# Side-chain edits in a nanobody against a DUF6455 protein

The starting design is a 126-residue nanobody whose three binding loops rest on a largely helical surface of a DUF6455 domain-containing protein from Rhodobacterales. CDR1 and CDR2 make mostly polar contacts, while CDR3 lays hydrophobic side chains against the helices. All structures and outcomes here are predictions from a structural model, plausible but untested by experiment.

Target sequence: MTTPVPQREKMRRHTALFDDMAHRVGVDLQDSAISGALTMDEISHAVARCCGCDAPQHCAGLLRREVPMERPPNYCRNGDLLMRLKGDT

Starting nanobody: EVQLVESGGGVVQPGGSLRLSCAASGFTFSRHTMYWYRQAAGIERELIASISSSGRTYYVDSVKGRFTISRDNSENTMYLQMNSLRAEDTGLYYCAKLRSFLLFLLYGGLLENYVWGQGTLVTVSS

Co-folded model of the target and the binder:
Amino acid sequence: MTTPVPQREKMRRHTALFDDMAHRVGVDLQDSAISGALTMDEISHAVARCCGCDAPQHCAGLLRREVPMERPPNYCRNGDLLMRLKGDT
Amino acid sequence: EVQLVESGGGVVQPGGSLRLSCAASGFTFSRHTMYWYRQAAGIERELIASISSSGRTYYVDSVKGRFTISRDNSENTMYLQMNSLRAEDTGLYYCAKLRSFLLFLLYGGLLENYVWGQGTLVTVSS
Repeated sequence: MTTPVPQREKMRRHTALFDDMAHRVGVDLQDSAISGALTMDEISHAVARCCGCDAPQHCAGLLRREVPMERPPNYCRNGDLLMRLKGDT
Repeated sequence: EVQLVESGGGVVQPGGSLRLSCAASGFTFSRHTMYWYRQAAGIERELIASISSSGRTYYVDSVKGRFTISRDNSENTMYLQMNSLRAEDTGLYYCAKLRSFLLFLLYGGLLENYVWGQGTLVTVSS
């Protein structure tokens, strides 16, 4: 009994966007979590930050393209986290 | 348009060897954990091995020491070397990747959260 259905669906959408953005910029969140570089608390906070994003349609549009990216777009609230994880590997 | 294409299956005698391949496209292969599953007749698919982006491997006990998973990131290909094959290894072998690790972790639904290849058949006849 955590979140209402509309909030759960929003969280699912942004969870997918965050995971996809991580992969696009060269971060494997599964490996980061297994290695201890990424904690469950950080995952929860990252999803919450992503849910507060004002540009999810732009993010989804970027992710539909097949172009590698060196860093997330400037509006990404998880940019600092992703760049840290990218540097840890 | 993630695509996974298995190959290398066939008919082999007990004690024999086969090498399976999984050619991947439509995603950044080098950044993803890859999985081998198998399905014997009348049984649900079961995980048999996995390999992470950093090369960490996992094997179920029934194949450990006999099977070796590997990957070649320059060729976007995963392999499963199967040695000392037994009749109970007969089945359809699938390569897979998670659609999203975080969706799997946070919301469950194991098999529906994977992208699957078509499978390659391995028959070990006695």

Residues are numbered sequentially along each chain, not by an antibody scheme. Each design is compared with its parent, the best design up to that point.

## R56H

The binder's Arg56, in CDR2, forms a salt bridge with target Asp31. What happens with histidine in its place?

Predicted affinity is lower, and the parent stays. No reliable bound structure emerges, but histidine, shorter and mostly uncharged, is probably a poorer partner for the carboxylate.

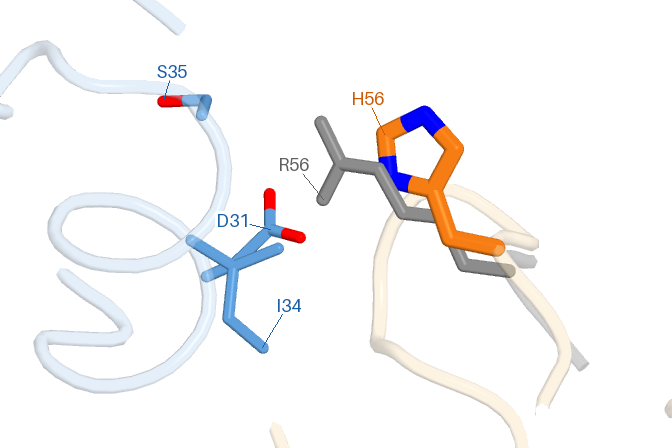
R56H near target Asp31, Ile34 and Ser35, with the old side chain gray, the new one orange and target residues blue. Here and below, any dashes link polar atoms that lie close in one sampled model; a bond that most other predictions lack is treated as absent in the text.

## S54N

Binder Ser54 hydrogen bonds to target Asp31. How does asparagine compare?

The edit is expected to reduce affinity and is dropped. Asparagine can also donate hydrogen bonds, and the binder's placement is too uncertain to show why it fares worse.

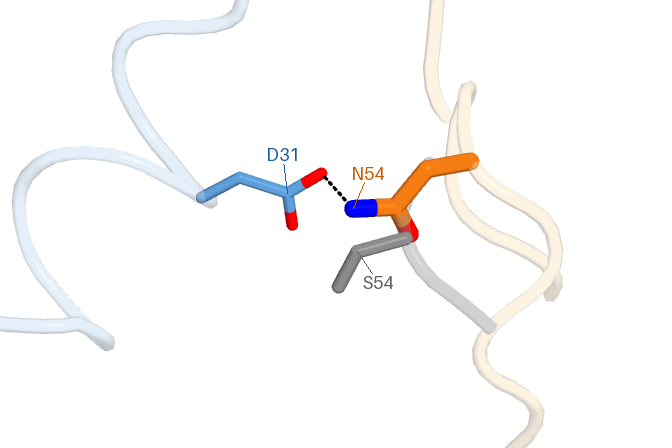
S54N beside target Asp31.

## S53G

Ser53 in CDR2 sits against target Asp28 and hydrogen bonds to it. What follows from a change to glycine?

This is predicted to destabilize the complex greatly, so serine stays. The new contacts cannot be assigned with confidence. Losing the hydroxyl and making the loop more flexible may both contribute.

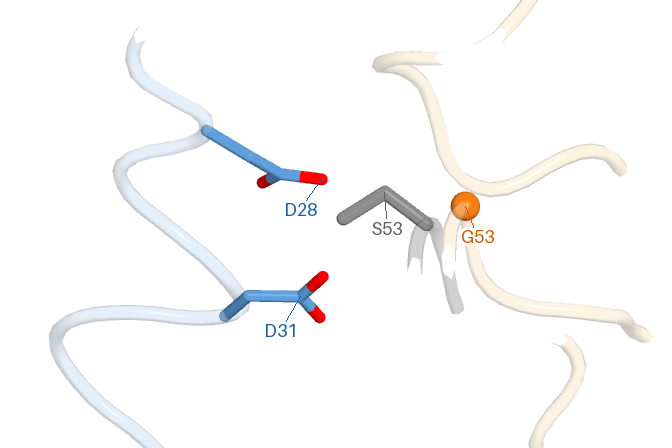
S53G with target Asp28 and Asp31.

## T28I

The binder's Thr28, in CDR1, has no consistent contact with the target. What does isoleucine do here?

It is expected to enhance affinity, and this design becomes the parent. Ile28 rests against target Pro68, suggesting that the larger, nonpolar side chain adds a useful hydrophobic contact with the proline ring.

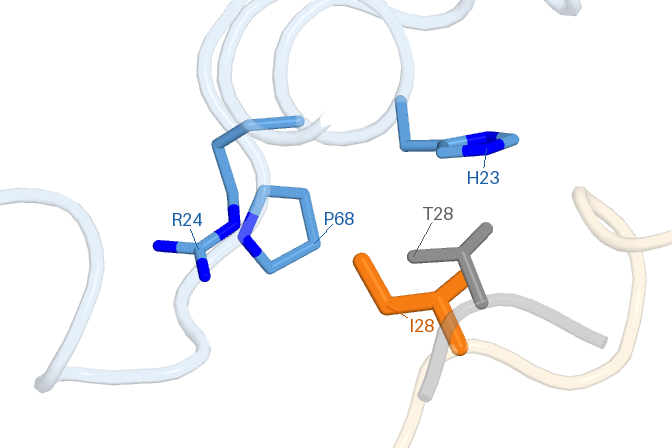
T28I near target His23, Arg24 and Pro68.

## R31S

Binder Arg31 lies against target His23 and Gly26 and hydrogen bonds to the backbone of His23 and Arg24. How does the design fare with serine?

Predicted affinity is much higher, and R31S is carried forward. Ser31 gives up the bond to Arg24 but keeps the other contacts and adds a hydrogen bond to His23, as does the binder's neighboring His32. A small polar residue probably lets CDR1 settle more closely around this target histidine.

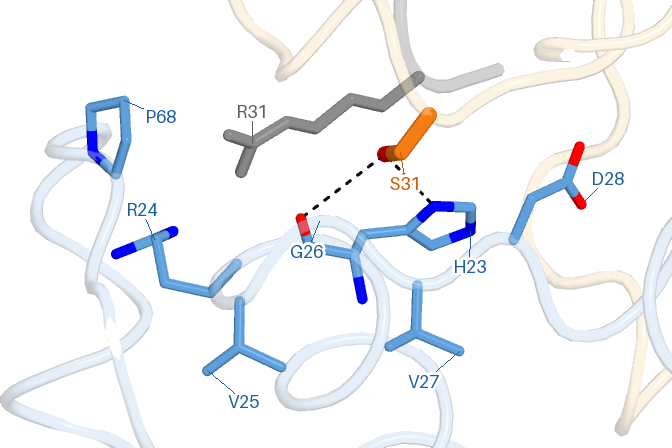
R31S alongside target residues His23 through Asp28 and Pro68.

## L102F

Leu102 in CDR3 nestles among target Thr15, Phe18, Asp19, Leu29 and Ile43, with its backbone hydrogen bonded to Asp19. What is the effect of phenylalanine?

The edit is predicted to destabilize the complex severely and is not kept. The ring reaches target Val47, but binder residues 100, 101 and 102 all lose their hydrogen bonds to Asp19, and Ile28 leaves target Pro68. The extra bulk seems to shift the binder out of register.

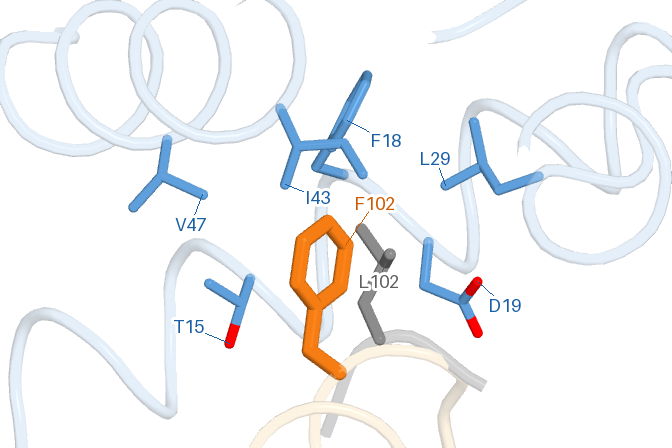
L102F among target Thr15, Phe18, Asp19, Leu29, Ile43 and Val47.

## G26R

The binder's Gly26, in CDR1, only grazes target Glu66. What comes of placing arginine there?

Predicted affinity is about the same, and the parent is retained. Despite their opposite charges, Arg26 and Glu66 remain in marginal contact and form no salt bridge.

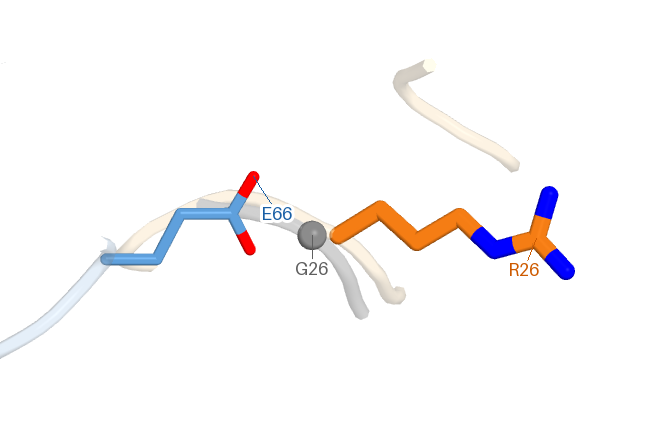
G26R near target Glu66.

## L110G

Leu110 in CDR3 makes no lasting contact with the target. How does the complex respond to glycine?

The edit is predicted to stabilize it, and Gly110 joins the parent. Glycine has no steady partner on the target either, so the contacts do not explain the gain. An effect on the loop's shape is one possibility.

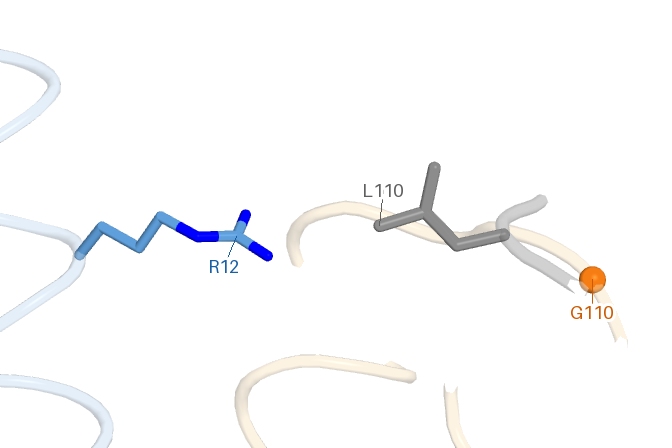
L110G with target Arg12.

## F101Q

Binder Phe101 presses against target Leu29, Gln30 and Ala33, while its backbone hydrogen bonds to Asp19. What happens when it becomes glutamine?

Predicted affinity is lower, so phenylalanine remains. Gln101 keeps the backbone bond and adds a hydrogen bond to target Asp28, but no longer touches Leu29 or Ala33. Binder Thr33 and Tyr35 also lose contacts with target Gln30, and Leu102 with Leu29. The aromatic ring likely organizes this patch in a way the new polar bond cannot replace.

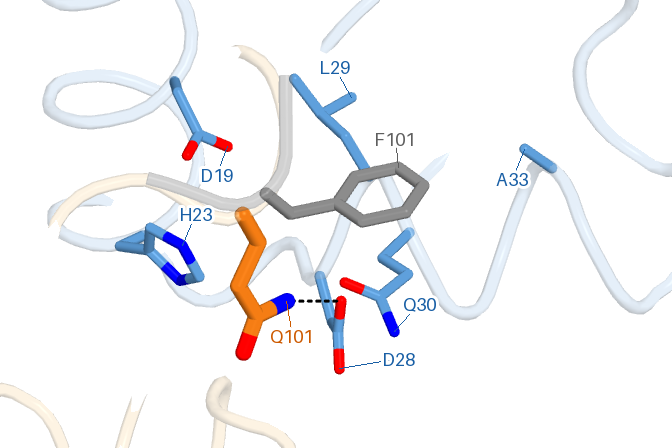
F101Q among target Asp19, His23, Asp28, Leu29, Gln30 and Ala33.

## S52R

Ser52 in CDR2 hydrogen bonds to target Asp31. How does arginine perform in this spot?

The predicted stability of the complex hardly changes, and the edit is set aside. Arg52 forms a salt bridge with Asp31 and touches target Ile34, but binder Arg56 loses its own bridge to Asp31. One charge pair apparently just replaces another.

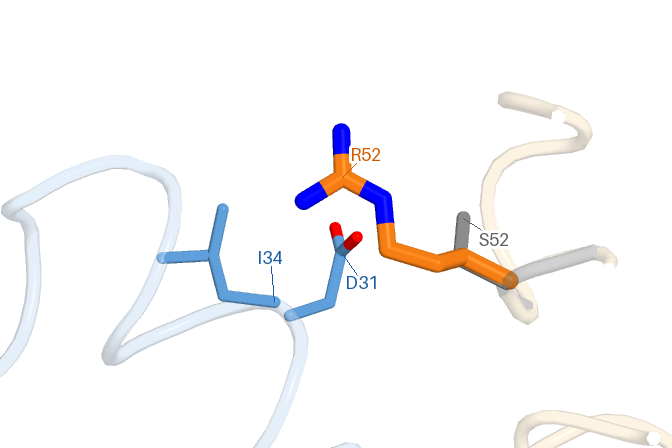
S52R beside target Asp31 and Ile34.

## S53N

Binder Ser53 still touches target Asp28 and hydrogen bonds to it. What does asparagine do in its place?

It is expected to reduce affinity, leaving the parent as it is. Asn53 bonds to Asp28 through its backbone instead. Nearby, binder Ser31 gains a bond to the backbone of target His23, and Thr33 shifts its hydrogen bonding from target Gln30 to Asp28. Together with the glycine result, this suggests that serine's small hydroxyl side chain suits the site particularly well.

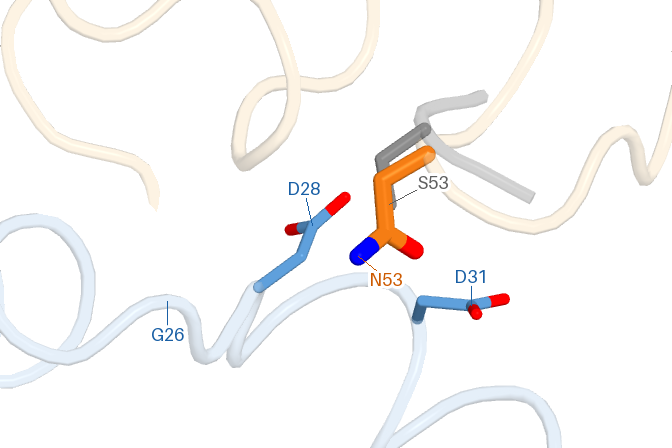
S53N near target Gly26, Asp28 and Asp31.

## S31R

In the current parent, Ser31 lies against target His23 and bonds to it through both backbone and side chain. What is the effect of arginine in this setting?

Predicted affinity is far lower, and Ser31 is kept. Arg31 touches target His23 and Gly26 and bonds to the His23 backbone, but serine's hydrogen bonds are gone. This mirrors R31S and supports the inference that the site prefers a compact polar residue.

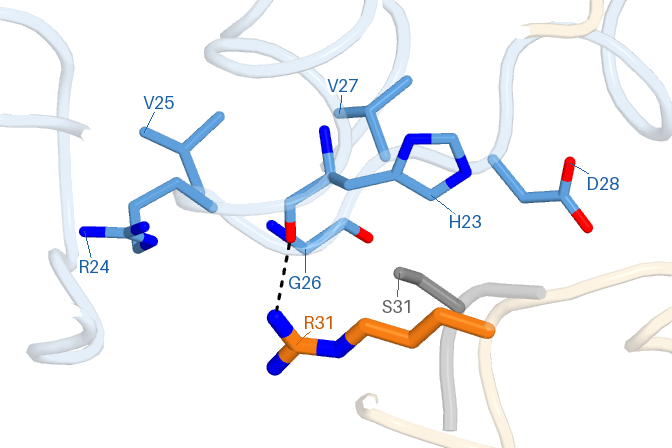
S31R alongside target residues His23 through Asp28.

## F104A

Phe104 lies in the hydrophobic stretch of CDR3, with no persistent target contact. What results from trimming it to alanine?

The edit is expected to leave affinity roughly unchanged and is not adopted. Ala104 also stays clear of the target, so the ring probably contributes little to the interface.

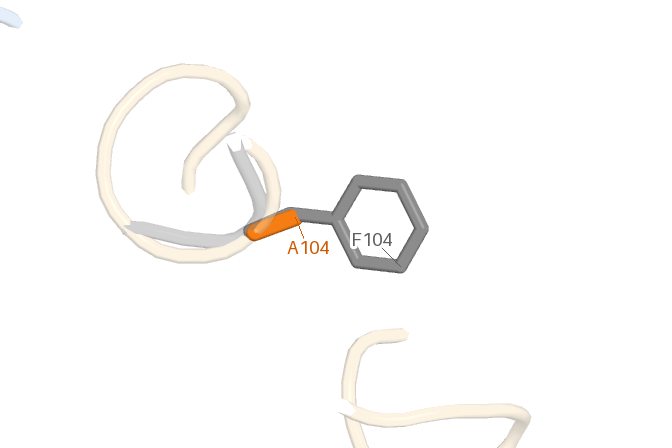
F104A, with no target residue close enough to be drawn.

## F27Y

Binder Phe27, in CDR1, just brushes target Glu66. How does tyrosine compare?

There is no appreciable change in predicted affinity, and the parent stands. Tyr27 makes no consistent target contact, so its added hydroxyl appears to find no partner there.

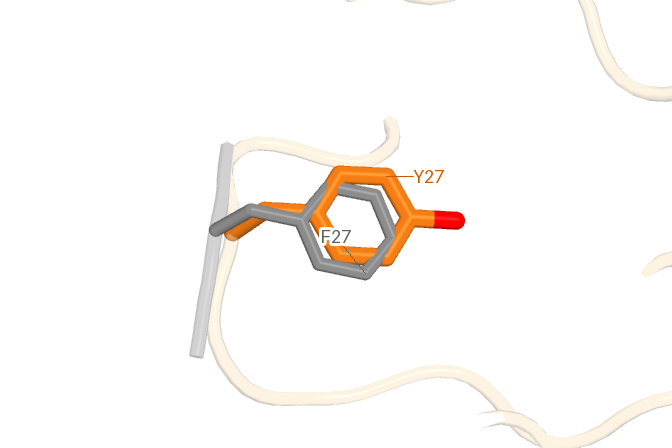
F27Y, with no target residue near enough to show.

## S54K

Binder Ser54 hydrogen bonds to target Asp31 through its backbone and side chain. What happens with lysine?

This edit is expected to enhance affinity and passes into the parent. Lys54 loses those bonds but lies against target Asp31 and Thr89. Binder Ser31 gains a bond to the backbone of target His23, and Thr33 trades its bond to target Gln30 for bonds to Asp28. Similar CDR1 shifts accompany S53N, so they are unlikely to be the whole explanation. Lysine's reach and positive charge, both lacking in asparagine, may suit this acidic region.

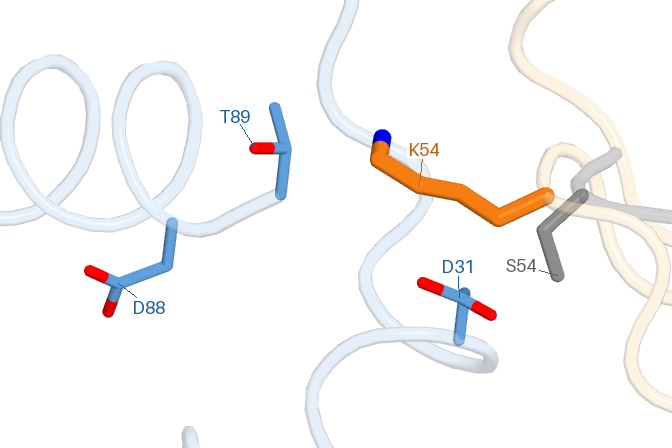
S54K near target Asp31, Asp88 and Thr89.

## T33I

Thr33 in CDR1 now bonds to target Asp28 through its backbone and hydroxyl, and rests on Gln30. How does the design fare with isoleucine?

The complex is predicted to be much less stable, so threonine stays. Ile33 still touches Gln30 but makes no hydrogen bond to Asp28, and binder Ser31, Ser52 and Lys54 each lose contacts too. A larger nonpolar group beside the carboxylate probably disturbs the polar network shared by CDR1 and CDR2.

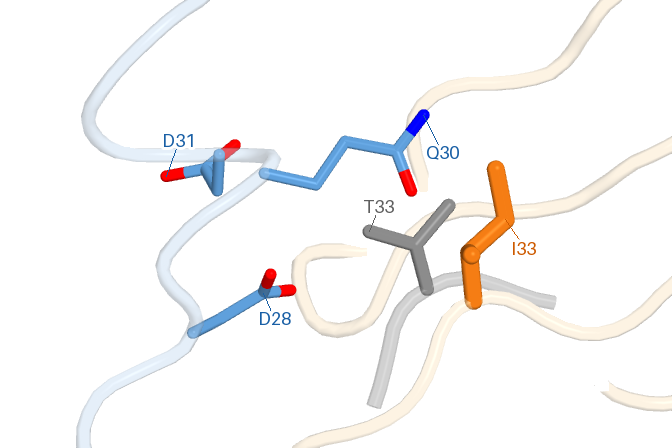
T33I with target Asp28, Gln30 and Asp31.

## The design with T28I, R31S, S54K and L110G

The best design of the series combines these edits, and its predicted affinity is far higher than that of the starting nanobody. Its interface is modelled with confidence.

Its sequence is: EVQLVESGGGVVQPGGSLRLSCAASGFIFSSHTMYWYRQAAGIERELIASISSKGRTYYVDSVKGRFTISRDNSENTMYLQMNSLRAEDTGLYYCAKLRSFLLFLLYGGGLENYVWGQGTLVTVSS

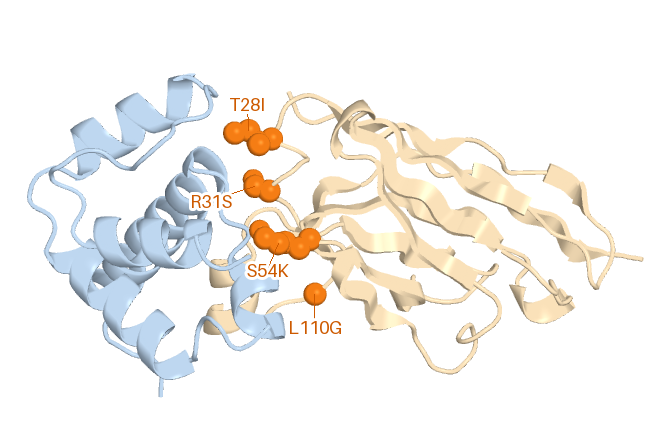
The whole final complex, with the target pale blue, the binder pale orange and side chains that differ from the start as orange spheres.

## What this target wants from a binder

In CDR3, the predictions favor hydrophobic side chains of the proper size: Phe101 over target Leu29, Gln30 and Ala33, and Leu102 in the pocket lined by Phe18, Leu29 and Ile43. This packing needs to leave the loop's hydrogen bonds to target Asp19 intact.

In CDR1 and CDR2, they favor small hydroxyl residues, with Ser31 at target His23 and both Thr33 and Ser53 at target Asp28. The binder's nonpolar Ile28 suits target Pro68, and its positive Lys54 and Arg56 suit the surroundings of target Asp31, though a further arginine at 52 adds nothing evident. Glycine is preferred to leucine at binder position 110, for reasons the contacts do not reveal.

The largest predicted penalties come from arginine at binder position 31, isoleucine at 33, glycine at 53 and phenylalanine at 102. Asparagine at 53 or 54, histidine at 56 and glutamine at 101 are also disfavored, while the edits tried at 26, 27 and 104 make little difference.